# Substitutions in a minibinder against a Bacillota ATPase domain

The target is a histidine kinase/HSP90-like ATPase domain-containing protein from Bacillota, possibly a single domain of it: MDNIVLKIPKKSEYMSTVRLTSSAIVNMSSFNVDEIQDIKVIISEICTFFIKNIEKYTESLEITYEIHKDKVIVEVTDLNEGQLPAINELQNDMSIMIIESLADNYTFDSENKKIIFEKIKK

The starting design is a 70-residue minibinder: KREDTARGVRQFLPAFRAGREAAEEWLERNGLAGNPVAVEAALQQVVEDFMAARNQAGRELEELERRRRQ

Backbone model:
């Protein structure tokens, strides 16, 4: 199991950088191309969610890639102070809907300002 | 509001999947399906096109919400 950590400025202009970097990292595994594209979109949507819902931007977003033989687990943490809404207040959020549609599993940790998902190799 | 968001997601996610299929078709027609650089570039473009559509939908929903509050 390999563990890669990326810190990125919390700014929308870095989202394409996040997607390209995620592609490079995940391409080291044997995911098929559709799974890789899903992973890139999910990570970008998580970052977009934090940019929208935590109104502090001075600290970074931290992305941890946990690379396993049969899956990848990705954790995104907003290092800024702030408060996330409860998950039941987020059922209308476009980012959450996209994450739910594309991830195999996800966990919303409002207390630690963290969203975790996994993508299982098919 | 949830219906508007869900409708948008239901519309552009199939387009994302269709775009991947079209890119794979294009790569085969041009003899590039075995070229990993070309494959990565084409599929990266599909993701970027999806993100542009997603961001536009987000702006439209924000504008609709702003008008309802005026």

The binder lays two helices across a mostly helical site. Its first helix runs from the target's loop residue N92, over a hydrophobic patch formed by target M94, M97, I98 and L102, to the acidic target residues D34 and D38. Its second helix passes target L20 and the basic pair R19 and K40, then continues over target V41 toward E45.

All structures and binding outcomes here are computed, and none is measured. Each candidate is compared with the working design, the best design up to that point.

## V9P

V9P gives a poorer predicted binder than the starting design. Binder V9 sits in the first helix and rests against target M97. With proline there, the complex cannot be modelled reliably, so its contacts are unknown. Proline lacks the backbone amide hydrogen that a helix uses for hydrogen bonding, and it may distort this stretch. V9 stays.

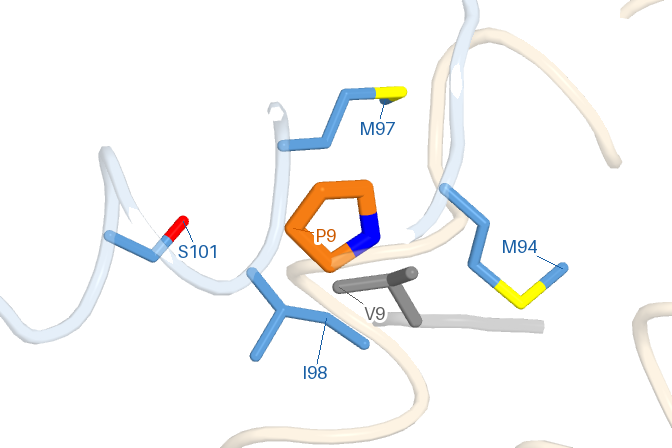
V9P near target M94, M97, I98 and S101, with the old side chain in gray, the new one in orange and target residues in blue. These views use one predicted model apiece and draw its polar contacts as dashes; only those that persist from model to model count as bonds in the text.

## F16Y/R17A/R54E

The F16Y/R17A/R54E candidate is a far poorer predicted binder and is set aside. In the working design, binder F16 lies against target Q37 and V41, while binder R17 grazes target S101 and L102. Binder R54 forms a salt bridge with target E45, hydrogen-bonds to S95 and touches M94. The candidate has no dependable placement. A glutamate facing target E45 could be repelled, but the three substitutions cannot be judged separately.

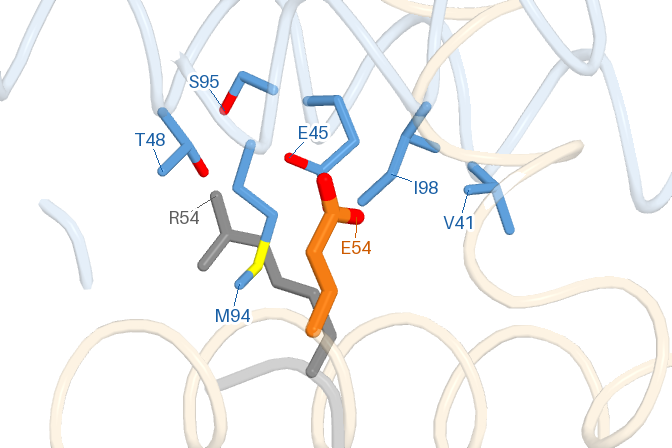
R54E, with the variant laid onto the earlier design's pose, near target E45, M94 and S95.

## Q44E

With Q44E, the design is a far better predicted binder. Binder Q44, in the second helix, touches target L20 and hydrogen-bonds to target K40. Glutamate keeps the L20 contact, lies along target R19 and forms salt bridges with R19 and K40. It has nearly the shape of glutamine, so the likely benefit is a negative charge between basic neighbours.

Elsewhere, binder R17 takes over the salt bridge to target D38 from binder R20. R20 also loses its hydrogen bond to the target D34 backbone and trades contact with target Q37 for V33, while binder E40 gains contact with target L20. Q44E enters the working design.

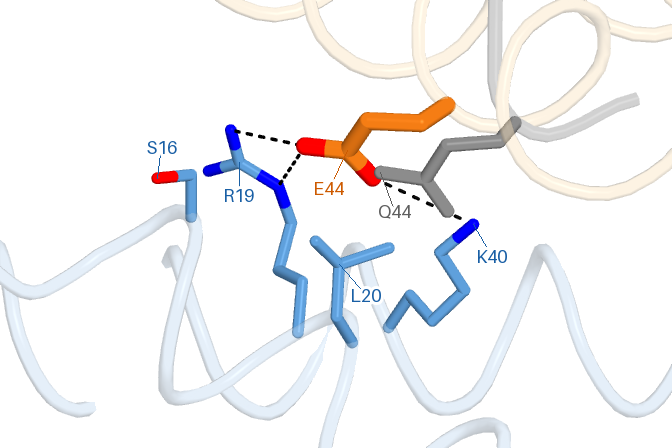
Q44E among target S16, R19, L20 and K40.

## E40R

E40R makes a much poorer predicted binder. Binder E40, one turn from E44, touches target L20, hydrogen-bonds to S23 and pairs with the charge of target K40. The arginine candidate yields no trustworthy arrangement of the complex. A longer, positive side chain probably suits the surroundings of that lysine badly, and E40 is retained.

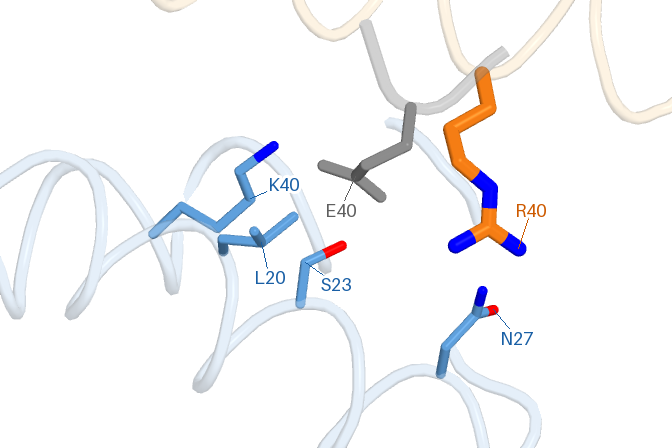
E40R beside target L20, S23, N27 and K40.

## E24F

The E24F candidate is a poorer predicted binder. Binder E24, in the first helix, only brushes target V33, whereas phenylalanine settles against it. An added hydrophobic contact would ordinarily seem helpful, so the contacts do not explain this result. The working design keeps E24.

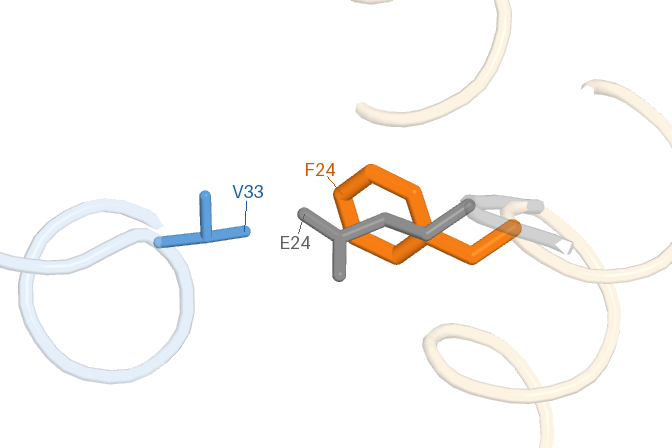
E24F next to target V33.

## T5V/V9A/E40D

Together, T5V/V9A/E40D produce a far poorer predicted binder. Binder T5 hydrogen-bonds to the backbone of target N92 and touches M94 and M97. Valine, lacking the hydroxyl, keeps only the M94 contact. Alanine at binder position 9 scarcely reaches target M97 and I98, which V9 covers. Aspartate at binder position 40 preserves the charge but holds no stable contact, suggesting that reach matters there. Any of these losses could contribute, and none of the substitutions is kept.

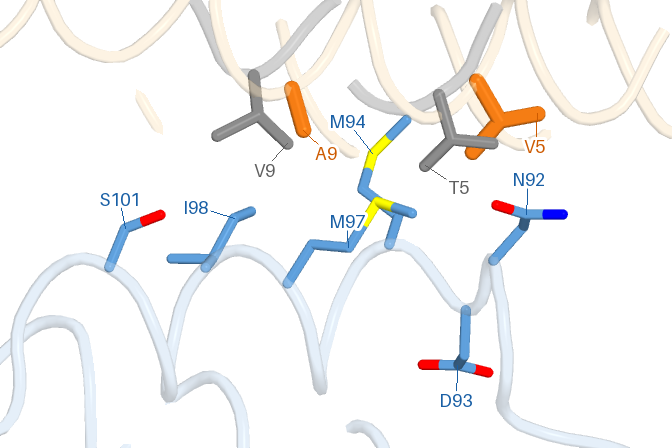
T5V and V9A near target N92, M94, M97 and I98.

## R17D

R17D yields a poorer predicted binder. In the working design, binder R17 extends from the first helix to lie against target D34 and form a salt bridge with D38. Aspartate makes no lasting contact. A short, negative side chain is plausibly a poor match for this acidic patch, and R17 remains.

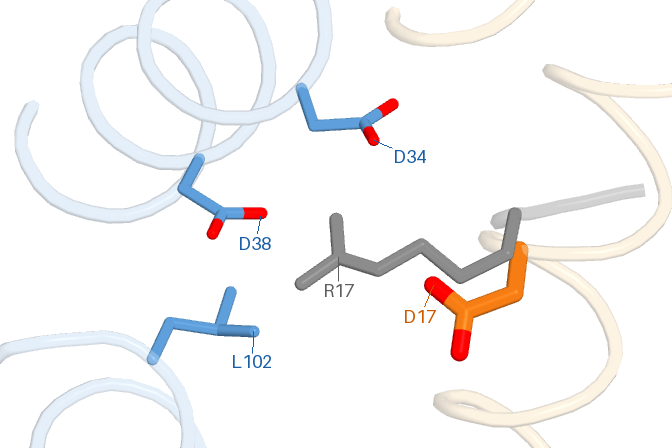
R17D with target D34, D38 and L102.

## R2N

After R2N, the candidate is neither a better nor a poorer predicted binder. Binder R2, at the start of the first helix, hydrogen-bonds to the backbone of target Q91 and touches N92 and M97. Asparagine contacts only target N92, to which it hydrogen-bonds. One polar attachment to the loop appears to serve about as well as another. The working design is unchanged.

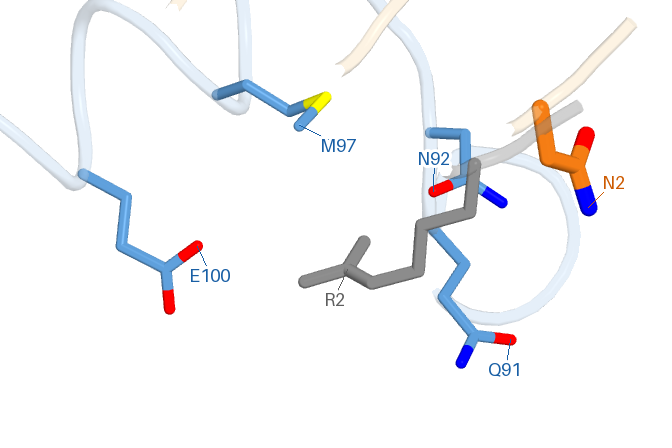
R2N near target Q91, N92, M97 and E100.

## G58E

A better predicted binder results from G58E. Binder G58, in the second helix, has only marginal contact with target M94. Glutamate rests against that methionine and reaches target K52 to form a salt bridge, although it also approaches the like charge of target D93. The new contacts seem to outweigh that repulsion, and replacing glycine may also steady the helix. G58E is carried forward alongside Q44E.

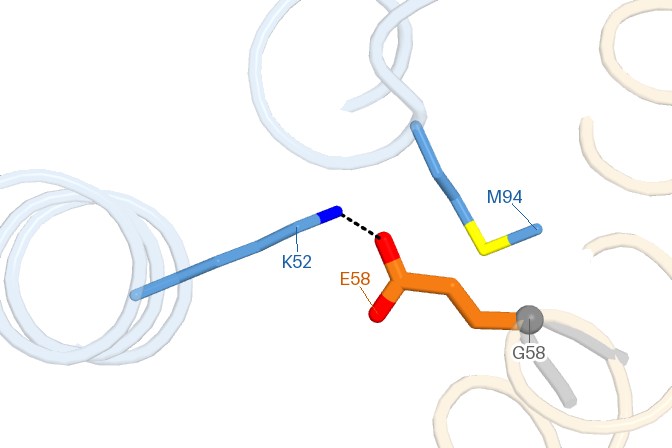
G58E beside target K52 and M94.

## R54N

R54N leaves the design a poorer predicted binder. Binder R54 engages target E45, S95 and M94, whereas asparagine touches only target I98. Binder V47 gains contact with target Q37, but in the first helix binder A6 and V9 lose target M97 and binder F12 loses target M94. Arginine's length and positive charge probably both matter, a reading that also fits the earlier candidate containing R54E. R54 stays.

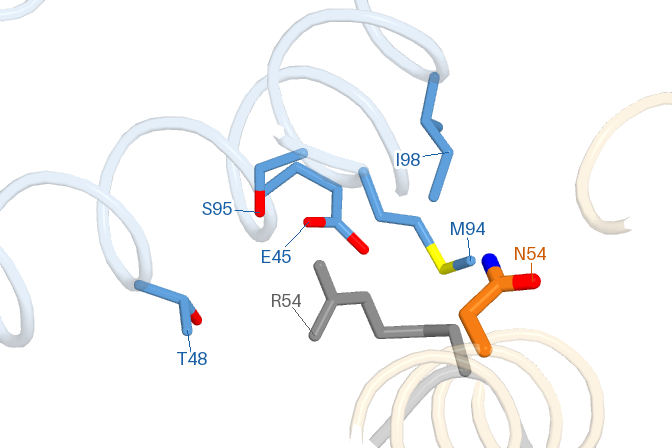
R54N among target E45, M94, S95 and I98.

## E44Y

The E44Y candidate is a much poorer predicted binder. Tyrosine keeps binder E44's contact with target L20 but gives up the salt bridges to target R19 and K40. Among other shifts, binder R17 loses its pairing with target D38, and binder L43 loses its backbone hydrogen bond to target Q37. Neutral glutamine and tyrosine both fall well behind glutamate here, which points to charge as the important feature. E44 is retained.

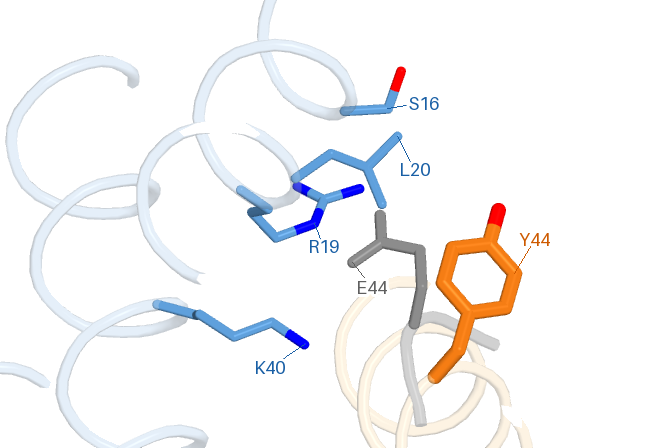
E44Y with target S16, R19, L20 and K40.

## R2P

R2P gives about as good a predicted binder as the working design. Binder R2 at this stage touches target N92 and M97, and proline keeps only N92. Proline is generally easier to accommodate in a helix's first turn than farther in, which may explain the contrast with V9P. The substitution is not adopted.

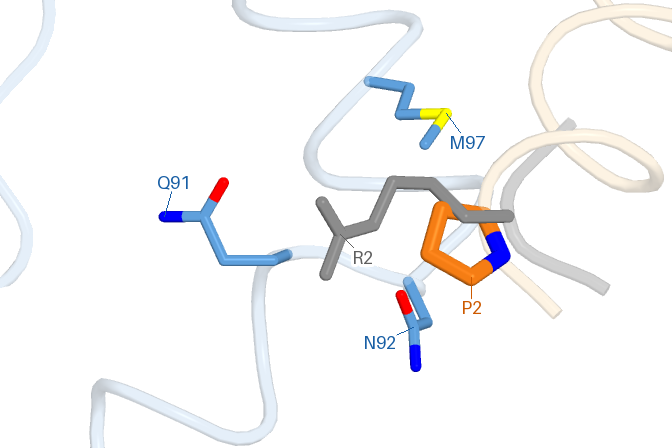
R2P near target Q91, N92 and M97.

## F12L

With F12L, the candidate is a better predicted binder. Binder F12, in the first helix, lies against target M94, while the smaller leucine only skims it. Binder E58 also ceases to sit close to target D93. Relief of that repulsion might help, but the contacts at position 12 do not themselves explain the gain. F12L joins the working design.

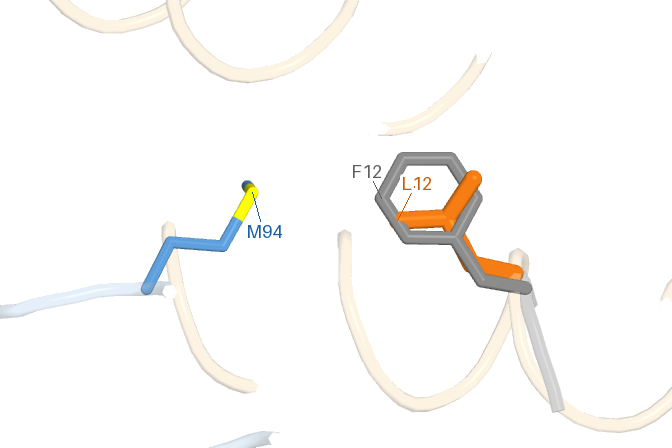
F12L next to target M94.

## V9L/E40G/V47E

V9L/E40G/V47E is a far poorer predicted binder. Leucine at binder position 9 maintains contact with target M97 and I98. Glycine at binder position 40 loses the interactions with target L20, S23 and K40. Binder V47 nestles against target R19, K40 and V41, and its replacement instead hydrogen-bonds to target Q37 and forms a salt bridge with K40.

Nearby, target D38 switches partners from binder R17 to R20, and binder E24 approaches the like charge of target D34. Losing E40 is a plausible cause, given the other variants there, but its effect is not isolated. The candidate is dropped.

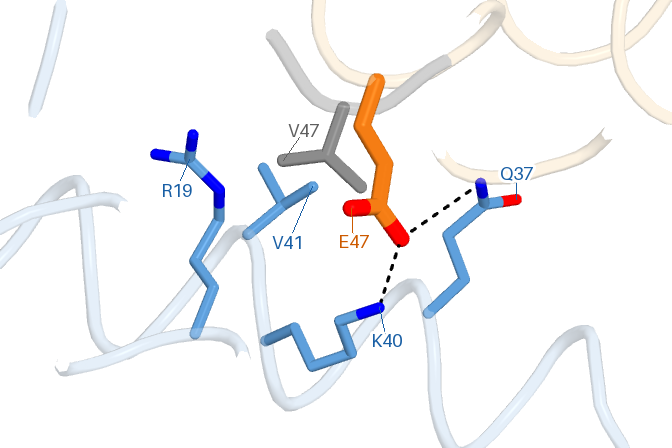
V47E among target R19, Q37, K40 and V41.

## V47E/E48Y/F50L

Combining V47E/E48Y/F50L gives a poorer predicted binder. All three sit in the second helix. Binder E47 forms salt bridges with target R19 and K40 and a hydrogen bond to Q37. Tyrosine at binder position 48 forfeits a salt bridge to target R19, and leucine at position 50 keeps target V41 but loses I98. Target D38 again switches from binder R17 to R20. The added polar contacts bring no net benefit, though no single substitution can be blamed, and none is kept.

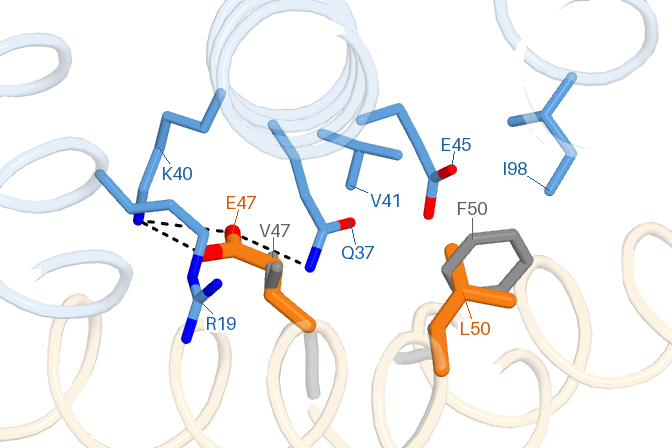
V47E and F50L near target R19, Q37, K40, V41 and I98.

## K1S/F16V/F50Y

The K1S/F16V/F50Y candidate is a better predicted binder. Binder position 1 only grazes target N92, whether lysine or serine. Binder V16 retains contact with target V41 but not Q37, and binder Y50 retains target V41 but not I98. Elsewhere, binder R17 adds a salt bridge to target D34, and binder E44 adds a hydrogen bond to target S16. A small resettling of the helices may favor these polar contacts, but the credit belongs to the set. All three substitutions are carried forward.

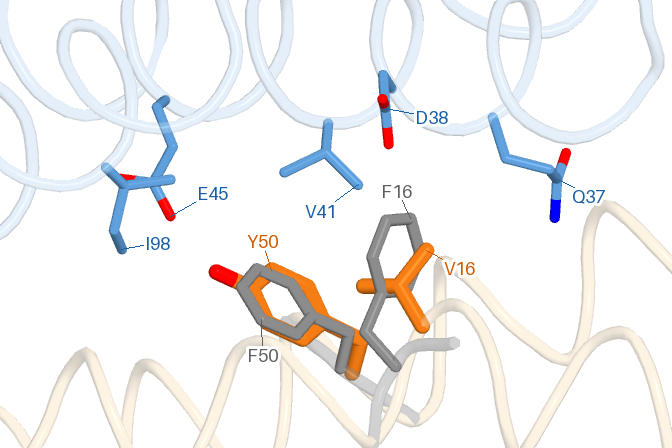
F16V and F50Y near target Q37, D38, V41, E45 and I98.

## E48T

E48T makes a comparable predicted binder. Binder E48 now hydrogen-bonds to target S16, and threonine hydrogen-bonds to target R19 instead. The exchange appears roughly even, suggesting that charge matters less here than at binder position 44. The working design keeps E48.

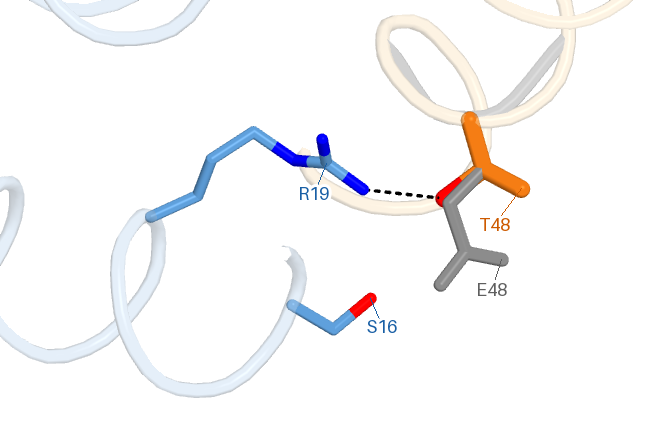
E48T beside target S16 and R19.

## M51Y

With M51Y, the design is a poorer predicted binder. Binder M51, in the second helix, rests against target S44. Tyrosine keeps that contact and adds hydrogen bonds to target E45 and the backbone at V41 and E45. However, binder V16 loses contact with target V41, as does binder V47 with target K40. The rigid ring may gain its contacts at the expense of neighbouring packing. M51 stays.

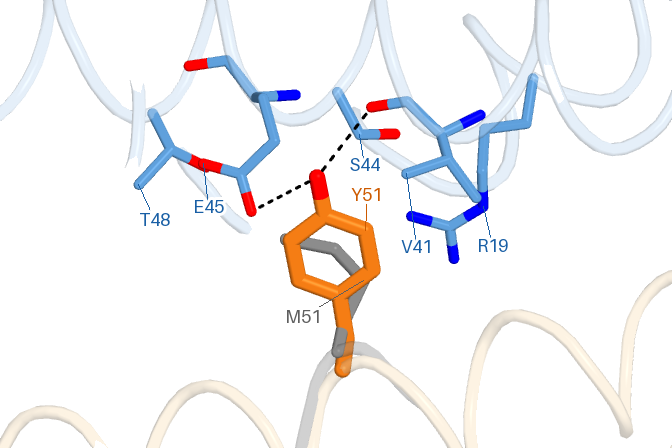
M51Y among target R19, V41, S44, E45 and T48.

## The final design

The best design overall carries K1S/F12L/F16V/Q44E/F50Y/G58E. It is a far better predicted binder than the start, and its interface is modelled with confidence.

Its sequence is: SREDTARGVRQLLPAVRAGREAAEEWLERNGLAGNPVAVEAALEQVVEDYMAARNQAERELEELERRRRQ

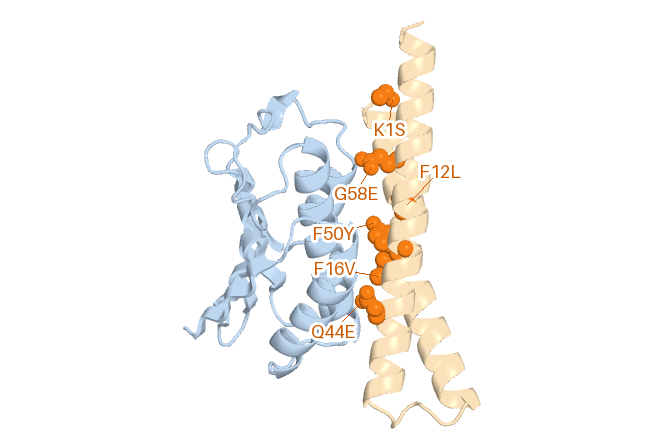
The whole final complex, with the target in pale blue, the binder in pale orange and side chains that differ from the start as orange spheres.

## What this target wants from a binder

The predictions favor long charged side chains matched to the target's charged patches. The clearest case is glutamate at binder position 44, facing target R19 and K40. Binder E40 also pairs with target K40, and binder E58, along with E62, reaches target K52. Arginine is favored at binder position 17, opposite target D34 and D38, and at position 54, opposite target E45.

Between these charges, the favored design uses mostly nonpolar packing. Binder T5, A6, V9, L12 and L13 cover the target's M94, M97, I98 and L102 patch, with T5 also bonding to the N92 backbone. Binder V16, V47 and Y50 surround target V41, although their individual contributions are not isolated. Binder positions 2 and 48 appear more tolerant of change.

The predictions disfavor removing or reversing the matched charges, placing proline well inside the first helix, and introducing the aromatic rings of E24F or M51Y. Extra contact alone is an unreliable guide: those two substitutions add contacts and give poorer predicted binders, while F12L trims a side chain and gives a better one.